# Editing a minibinder for an ArsR-type protein

The target is an HTH arsR-type domain-containing protein from the Parcubacteria group.

Target sequence: MSELCKQMAKMGKGLGNENRFTILQVLMKKPSTVGEISKKVELPQPSVSQHLKVLKEANLVENTRKGQEVLYKVNVSFMASLLKTLTTNLSNKNY

Starting binder: QNEEEEKKFKRLIKRILKKLKKLIQDSLDSYKQQKERTEEEEERLAELEELEEEVEEVEEALEEA

All structures and binding outcomes here are computed predictions, not measurements.

## Step 1

Q: For predicted binding, is L20Y+A61Y an upgrade or a downgrade?

A: A large downgrade, so the starting design stays. In the binder's first helix, Tyr20 keeps target Met11 but trades Leu15 and Leu83 for Leu60 and Met79. In its second helix, Tyr61 spreads from target Leu90 onto Thr87 and Ser91. Either ring may be too bulky.

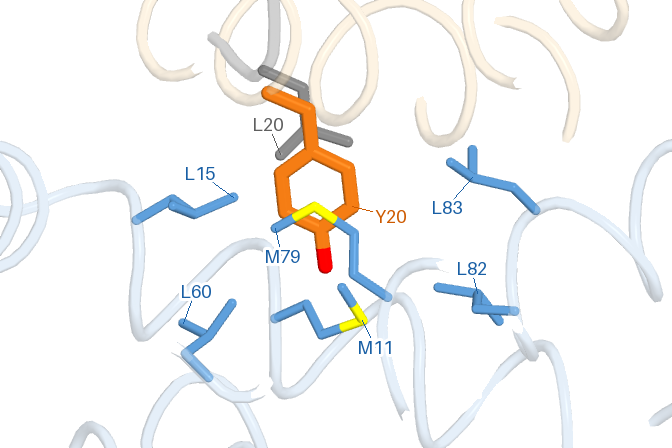
L20Y is shown with the old side chain gray, the new one orange, and target residues including Met11, Leu15 and Leu83 blue. Each close-up shows one of several predicted models, with close polar atoms joined by dashes; the text goes by what most predictions agree on, which may be fewer bonds.

## Step 2

Q: Is predicted binding diminished by I16V+E64L?

A: No, it is about the same, and neither edit is kept. Binder Val16 loses target Gly12 but still meets Met8 and Met11, apparently preserving enough hydrophobic packing. Binder position 64 remains peripheral.

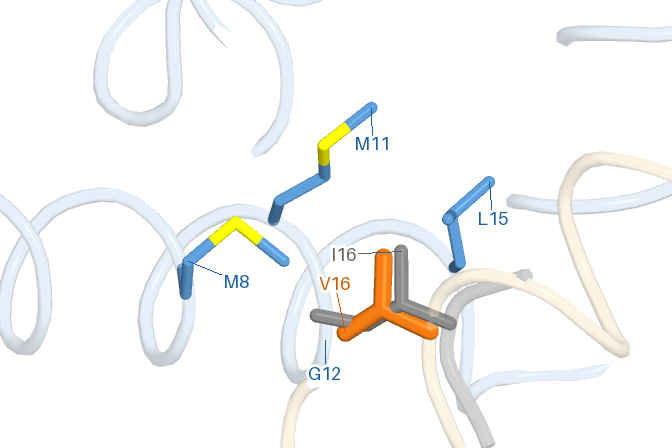
I16V is shown with target Met8, Met11, Gly12 and Leu15.

## Step 3

Q: Could you tell me whether F9I+L12Y+R44W+L48F improves predicted affinity?

A: No, predicted affinity drops, and the edits are discarded. Binder Ile9 loses the phenylalanine's contacts with target Cys5, Met8 and Leu86, while binder Tyr12 leaves target Met8 for Ala9. These losses may outweigh the new packing of binder Trp44 and Phe48 around target Val74.

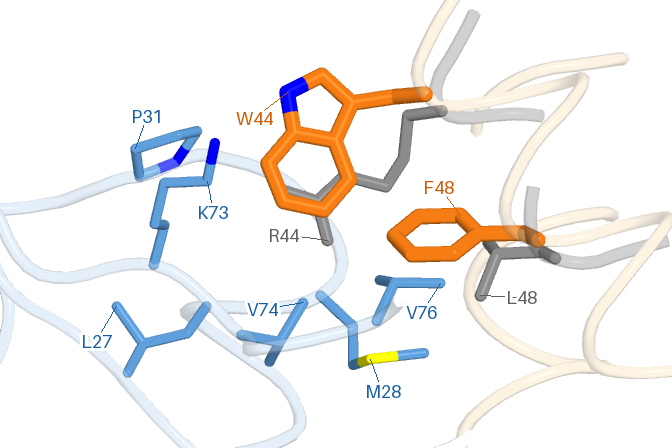
R44W+L48F is shown with target Met28, Pro31, Lys73, Val74 and Val76.

## Step 4

Q: Would L23N+L51M be a step backward?

A: Yes, modelled binding worsens greatly, so both are dropped. Binder Asn23 hydrogen-bonds to target Gln25 but loses Leu24, and binder Met51 loses target Ala80. A polar amide may be a poor substitute for leucine between target Phe21 and Met28.

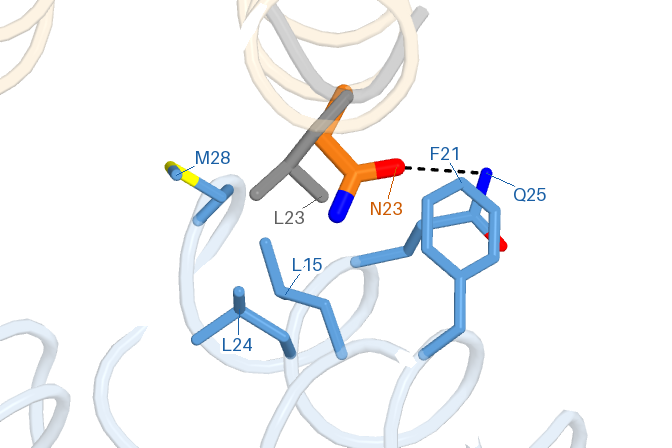
L23N is shown with target Phe21, Leu24, Gln25 and Met28.

## Step 5

Q: Does L12N+E54N weaken or strengthen the binder's predicted grip?

A: Neither; it is essentially unchanged, and the starting design stays. Binder Asn12 lets go of target Met8, while binder Asn54 loses target Ala80 but retains Leu83 and Lys84. Both lost contacts seem dispensable.

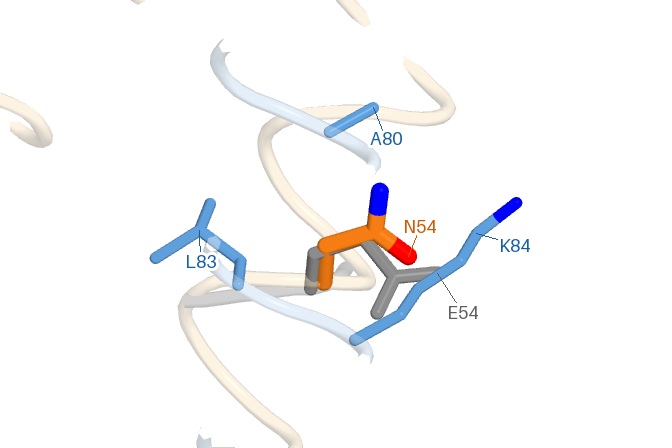
E54N is shown with target Ala80, Leu83 and Lys84.

## Step 6

Q: Is L51F+E54K+E57A+L62F an upgrade or a downgrade for computed binding?

A: A downgrade, and it is set aside. Binder Phe51 adds contacts with target Met28 and Leu83, and binder Phe62 stays on target Leu90. Binder Lys54 loses target Lys84, possibly through repulsion between like charges, though crowding by the rings could also contribute.

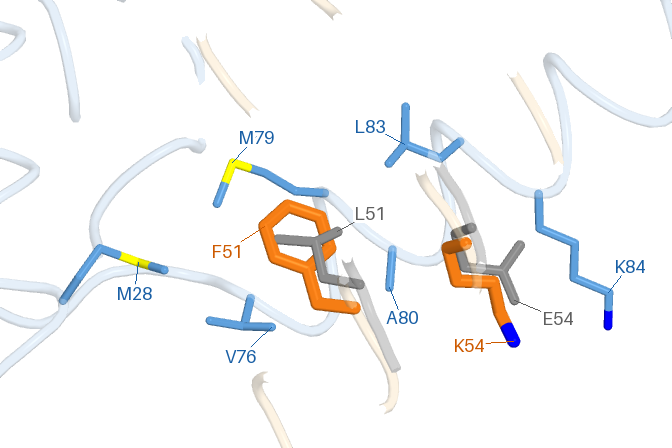
L51F+E54K is shown with target Met28, Val76, Leu83 and Lys84.

## Step 7

Q: Is modelled binding diminished in the F9M+L17E+L23M+L62W variant?

A: Yes, greatly, and nothing is kept. Binder Met9 holds target Cys5 but loses Met8 and Leu86, and binder Glu17 gives up a faint contact with target Leu83. Binder Met23 and Trp62 keep their predecessors' partners. Losing the ring at position 9 is one plausible cause.

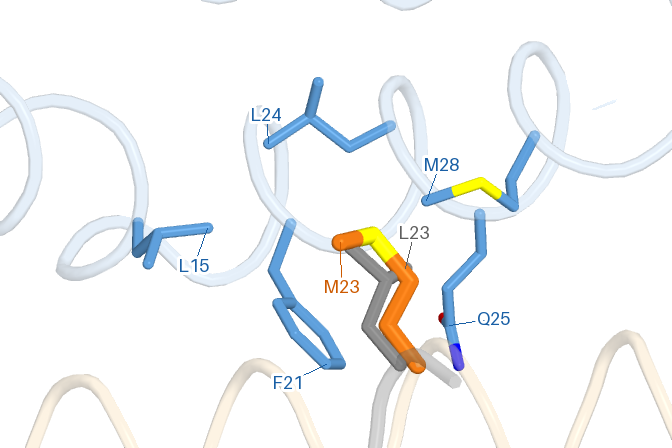
L23M is shown with target Phe21, Leu24, Gln25 and Met28.

## Step 8

Q: Does I13Y+K22R+R44E+V58I improve expected affinity?

A: No, expected affinity falls sharply, and the edits are dropped. Beforehand, binder Ile13 and Val58 both meet target Leu86, so larger replacements might crowd that patch. The variant cannot be placed reliably on the target, leaving the cause unknown.

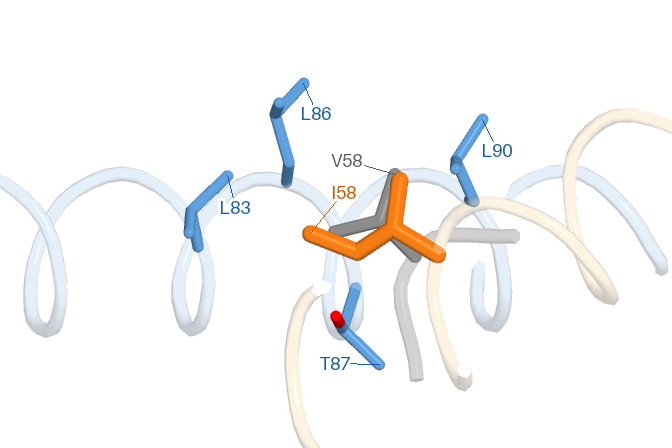
V58I is shown with target Leu83, Leu86, Thr87 and Leu90.

## Step 9

Q: Would K19R+E50R+E54D+V55L set predicted binding back?

A: No, it is more like standing still, and the starting design stays. Binder Arg19 gains a salt bridge to target Glu18 and a hydrogen bond to the target's Leu15 backbone. Binder Arg50 forfeits the bridge to target Lys84. These changes may cancel, or each may matter little.

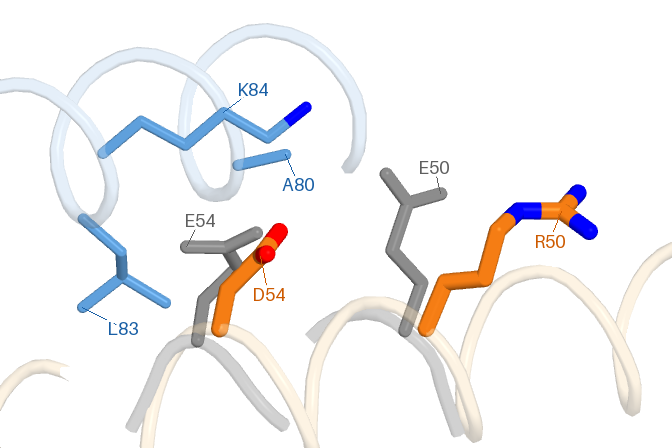
E54D+E50R is shown with target Ala80, Leu83 and Lys84.

## Step 10

Q: Could you advise whether L23I+Y31K+E47Q+E64L weakens or strengthens the modelled grip?

A: Neither, and the edits are not kept. Binder Ile23 retains target Phe21, Leu24, Gln25 and Met28, suggesting that another branched hydrophobic residue fits. Binder Lys31 keeps a hydrogen bond to the target backbone at Lys29 but loses the one at Met28. Binder Gln47 settles against target Val76.

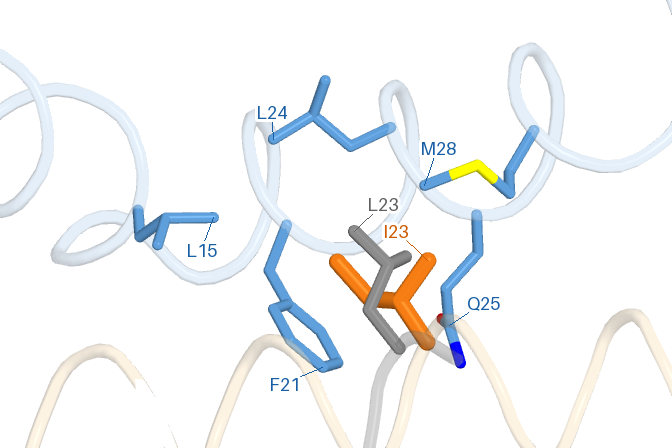
L23I is shown with target Phe21, Leu24, Gln25 and Met28.

## Step 11

Q: For predicted binding, is K22D+S30Q+V55S+A61W an upgrade or a downgrade?

A: A downgrade, so it is discarded. The short binder Asp22 only grazes target Phe21, where lysine's long chain rests in the starting design. Binder Trp61 adds bulk at target Leu90 without finding new partners. Either could offset binder Gln30's new packing against target Lys29.

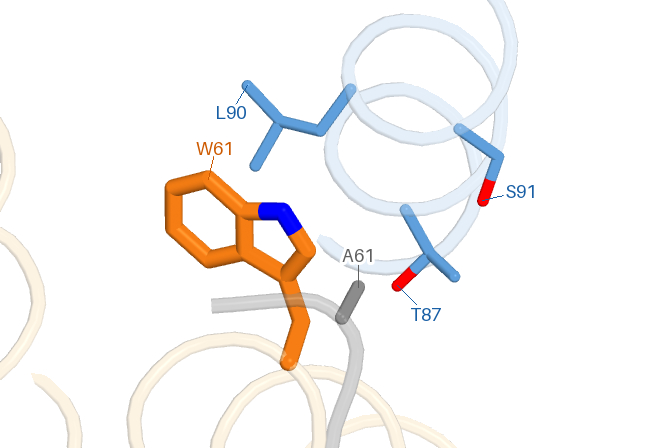
A61W is shown with target Thr87, Leu90 and Ser91.

## Step 12

Q: Is computed binding diminished by I13G+I16T+E40Q+E54L?

A: No, it is about level, and the starting design stays. Binder Gly13 loses target Leu86 and Leu90, and the contacts do not explain why this is tolerated. Binder Thr16 and Leu54 preserve their positions' contacts, threonine perhaps because it branches like isoleucine.

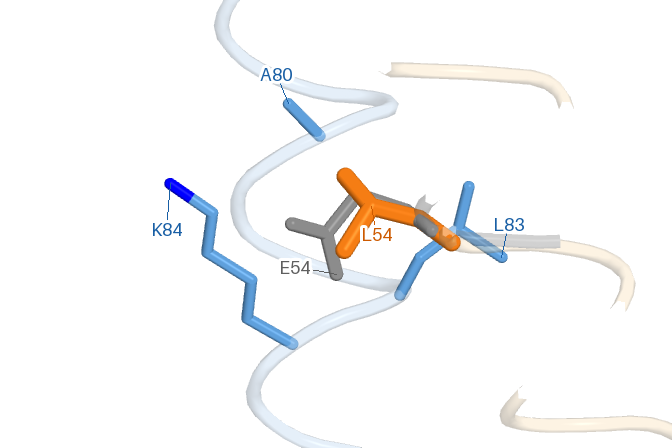
E54L is shown with target Ala80, Leu83 and Lys84.

## Step 13

Q: Could you tell me whether R44S+L48A+E54Q+E57R improves predicted affinity?

A: No, predicted affinity is steady, and nothing carries forward. Binder Ala48 nearly loses target Met28, while binder Ser27 gains it, possibly compensating. Binder Gln54 keeps target Ala80, Leu83 and Lys84, so a negative charge seems unnecessary there.

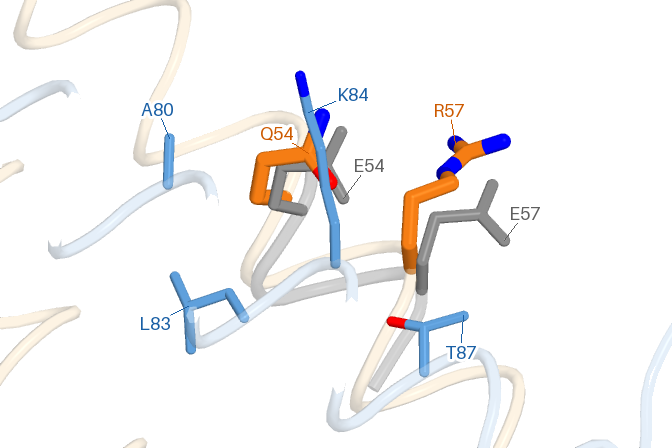
E54Q+E57R is shown with target Ala80, Leu83, Lys84 and Thr87.

## Step 14

Q: Would L17I+S30H be a step backward?

A: No, a predicted step forward, and it becomes the best design so far. Binder His30 rests against target Lys29, which serine scarcely reaches, while binder Ile17 has no lasting target contact. The ring may offer lysine's chain more surface, but neither edit is tested alone.

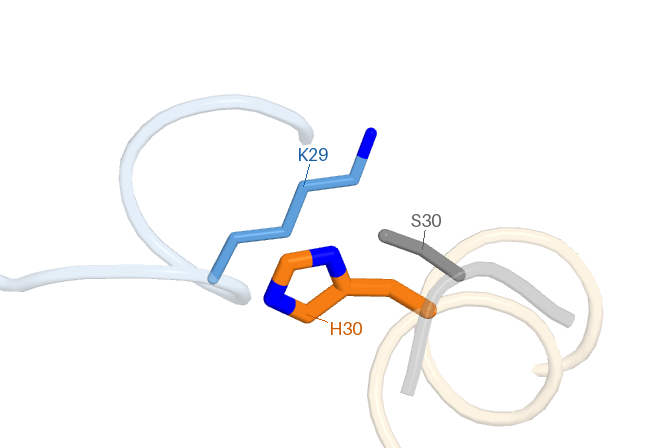
S30H is shown with target Lys29.

## Step 15

Q: Does K18A+L20S+K22I+L62I weaken or strengthen the predicted grip?

A: Neither, so step 14 remains the best design so far. Binder Ser20 gives up most of leucine's packing against target Met11, Leu15 and Leu83, suggesting that this site need not be filled. Binder Ile22 and Ile62 keep target Phe21 and Leu90, respectively.

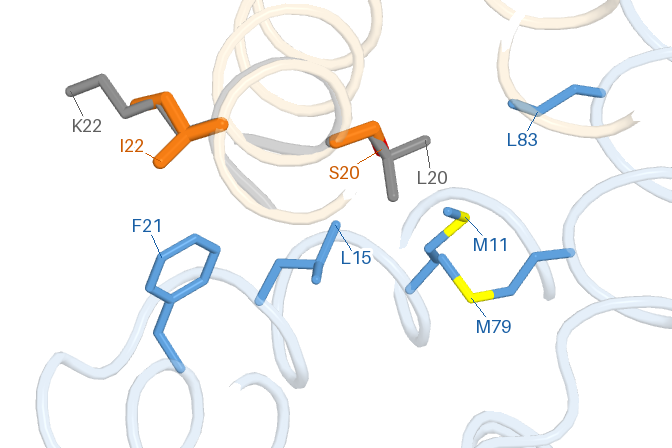
L20S+K22I is shown with target Met11, Leu15, Phe21 and Leu83.

## Step 16

Q: For modelled binding, is I16K+E64D an upgrade or a downgrade?

A: A large downgrade, and both are dropped. Binder Lys16 hydrogen-bonds to the target's Met8 backbone but loses Met11, and binder Phe9 and Leu12 come away from target Met8. Binder position 64 is peripheral, so a long, charged side chain in this hydrophobic patch is the likelier cause.

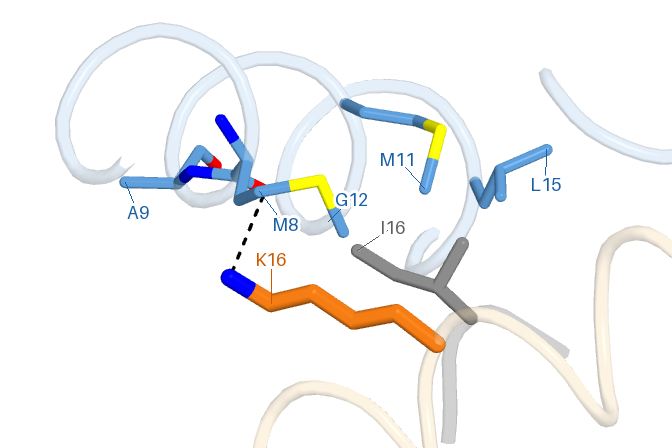
I16K is shown with target Met8, Met11, Gly12 and Leu15.

## Step 17

Q: Is predicted binding diminished in the E6R+S27A+E54Q+V58A variant?

A: No, it is enhanced, and this becomes the best design so far. Binder Arg6 and Lys10 newly reach target Tyr95, whose ring suits long, positive side chains. Binder Ala58 loses packing against target Leu83 and Leu86 but has a backbone hydrogen bond to Thr87. Binder Ala27 eases off target Met28, and binder Gln54 leaves target Lys84. The tyrosine contacts may help, but no edit is isolated.

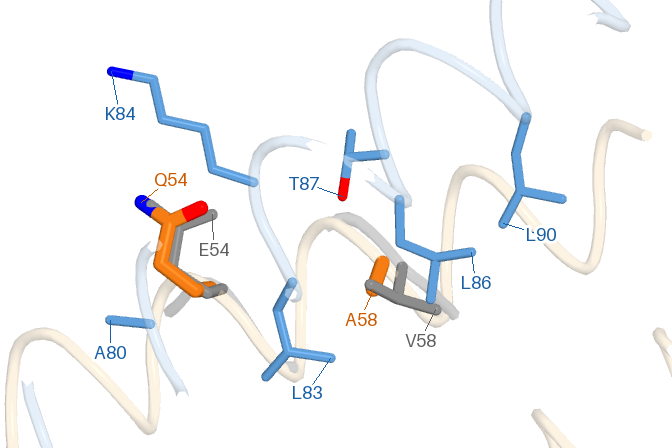
E54Q+V58A is shown with target Ala80, Leu83, Lys84, Leu86 and Thr87.

## Step 18

Q: Does K22I+L62I improve expected affinity?

A: No, expected affinity is steady, and neither is kept. Binder Ile22 still meets target Phe21, and binder Ile62 target Leu90, apparently offering much the same nonpolar surface as before.

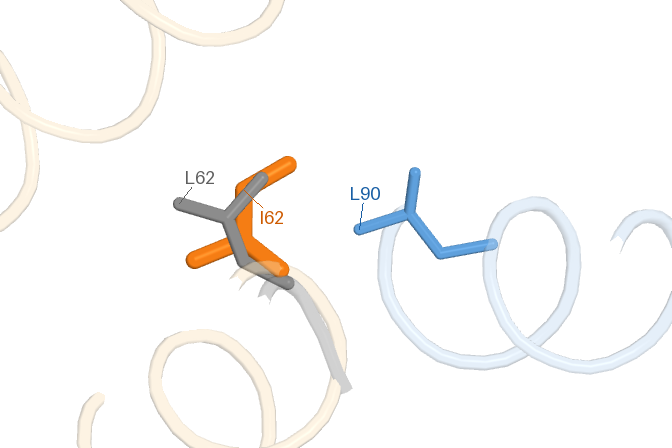
L62I is shown with target Leu90.

## What this target wants

The best design overall comes from step 17 and carries E6R+L17I+S27A+S30H+E54Q+V58A. It is predicted to bind better than the start, with a confidently modelled interface.

Final binder: QNEEERKKFKRLIKRIIKKLKKLIQDALDHYKQQKERTEEEEERLAELEELEEQVEEAEEALEEA

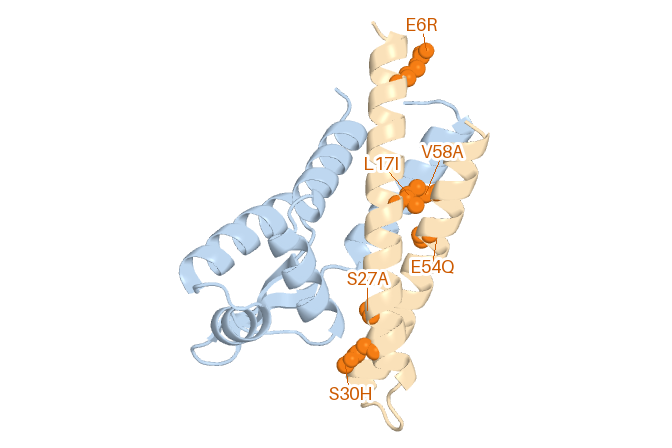
The final complex shows the target pale blue, the binder pale orange and the changed side chains as orange spheres.

The predictions favor a largely hydrophobic face across two helices. On the first, they favor aromatic Phe9 near target Met8, an uncharged, branched residue at 16 against target Met11, and leucine or isoleucine at 23 between target Phe21 and Met28. On the second, they favor Leu51 against target Val76 and Met79, with small Ala61 and aliphatic residue 62 at target Leu90. At the edges, binder His30 on target Lys29 and binder Arg6 on target Tyr95 accompany the gains.

Binder position 54 accepts varied neutral or acidic residues, and the salt bridge to target Lys84 appears optional. The predictions disfavor variants with lysine at binder position 16 or 54, asparagine or methionine at 23, or aromatic rings at 13, 20, 51, 61 or 62. Because every step combines edits, these preferences remain inferences.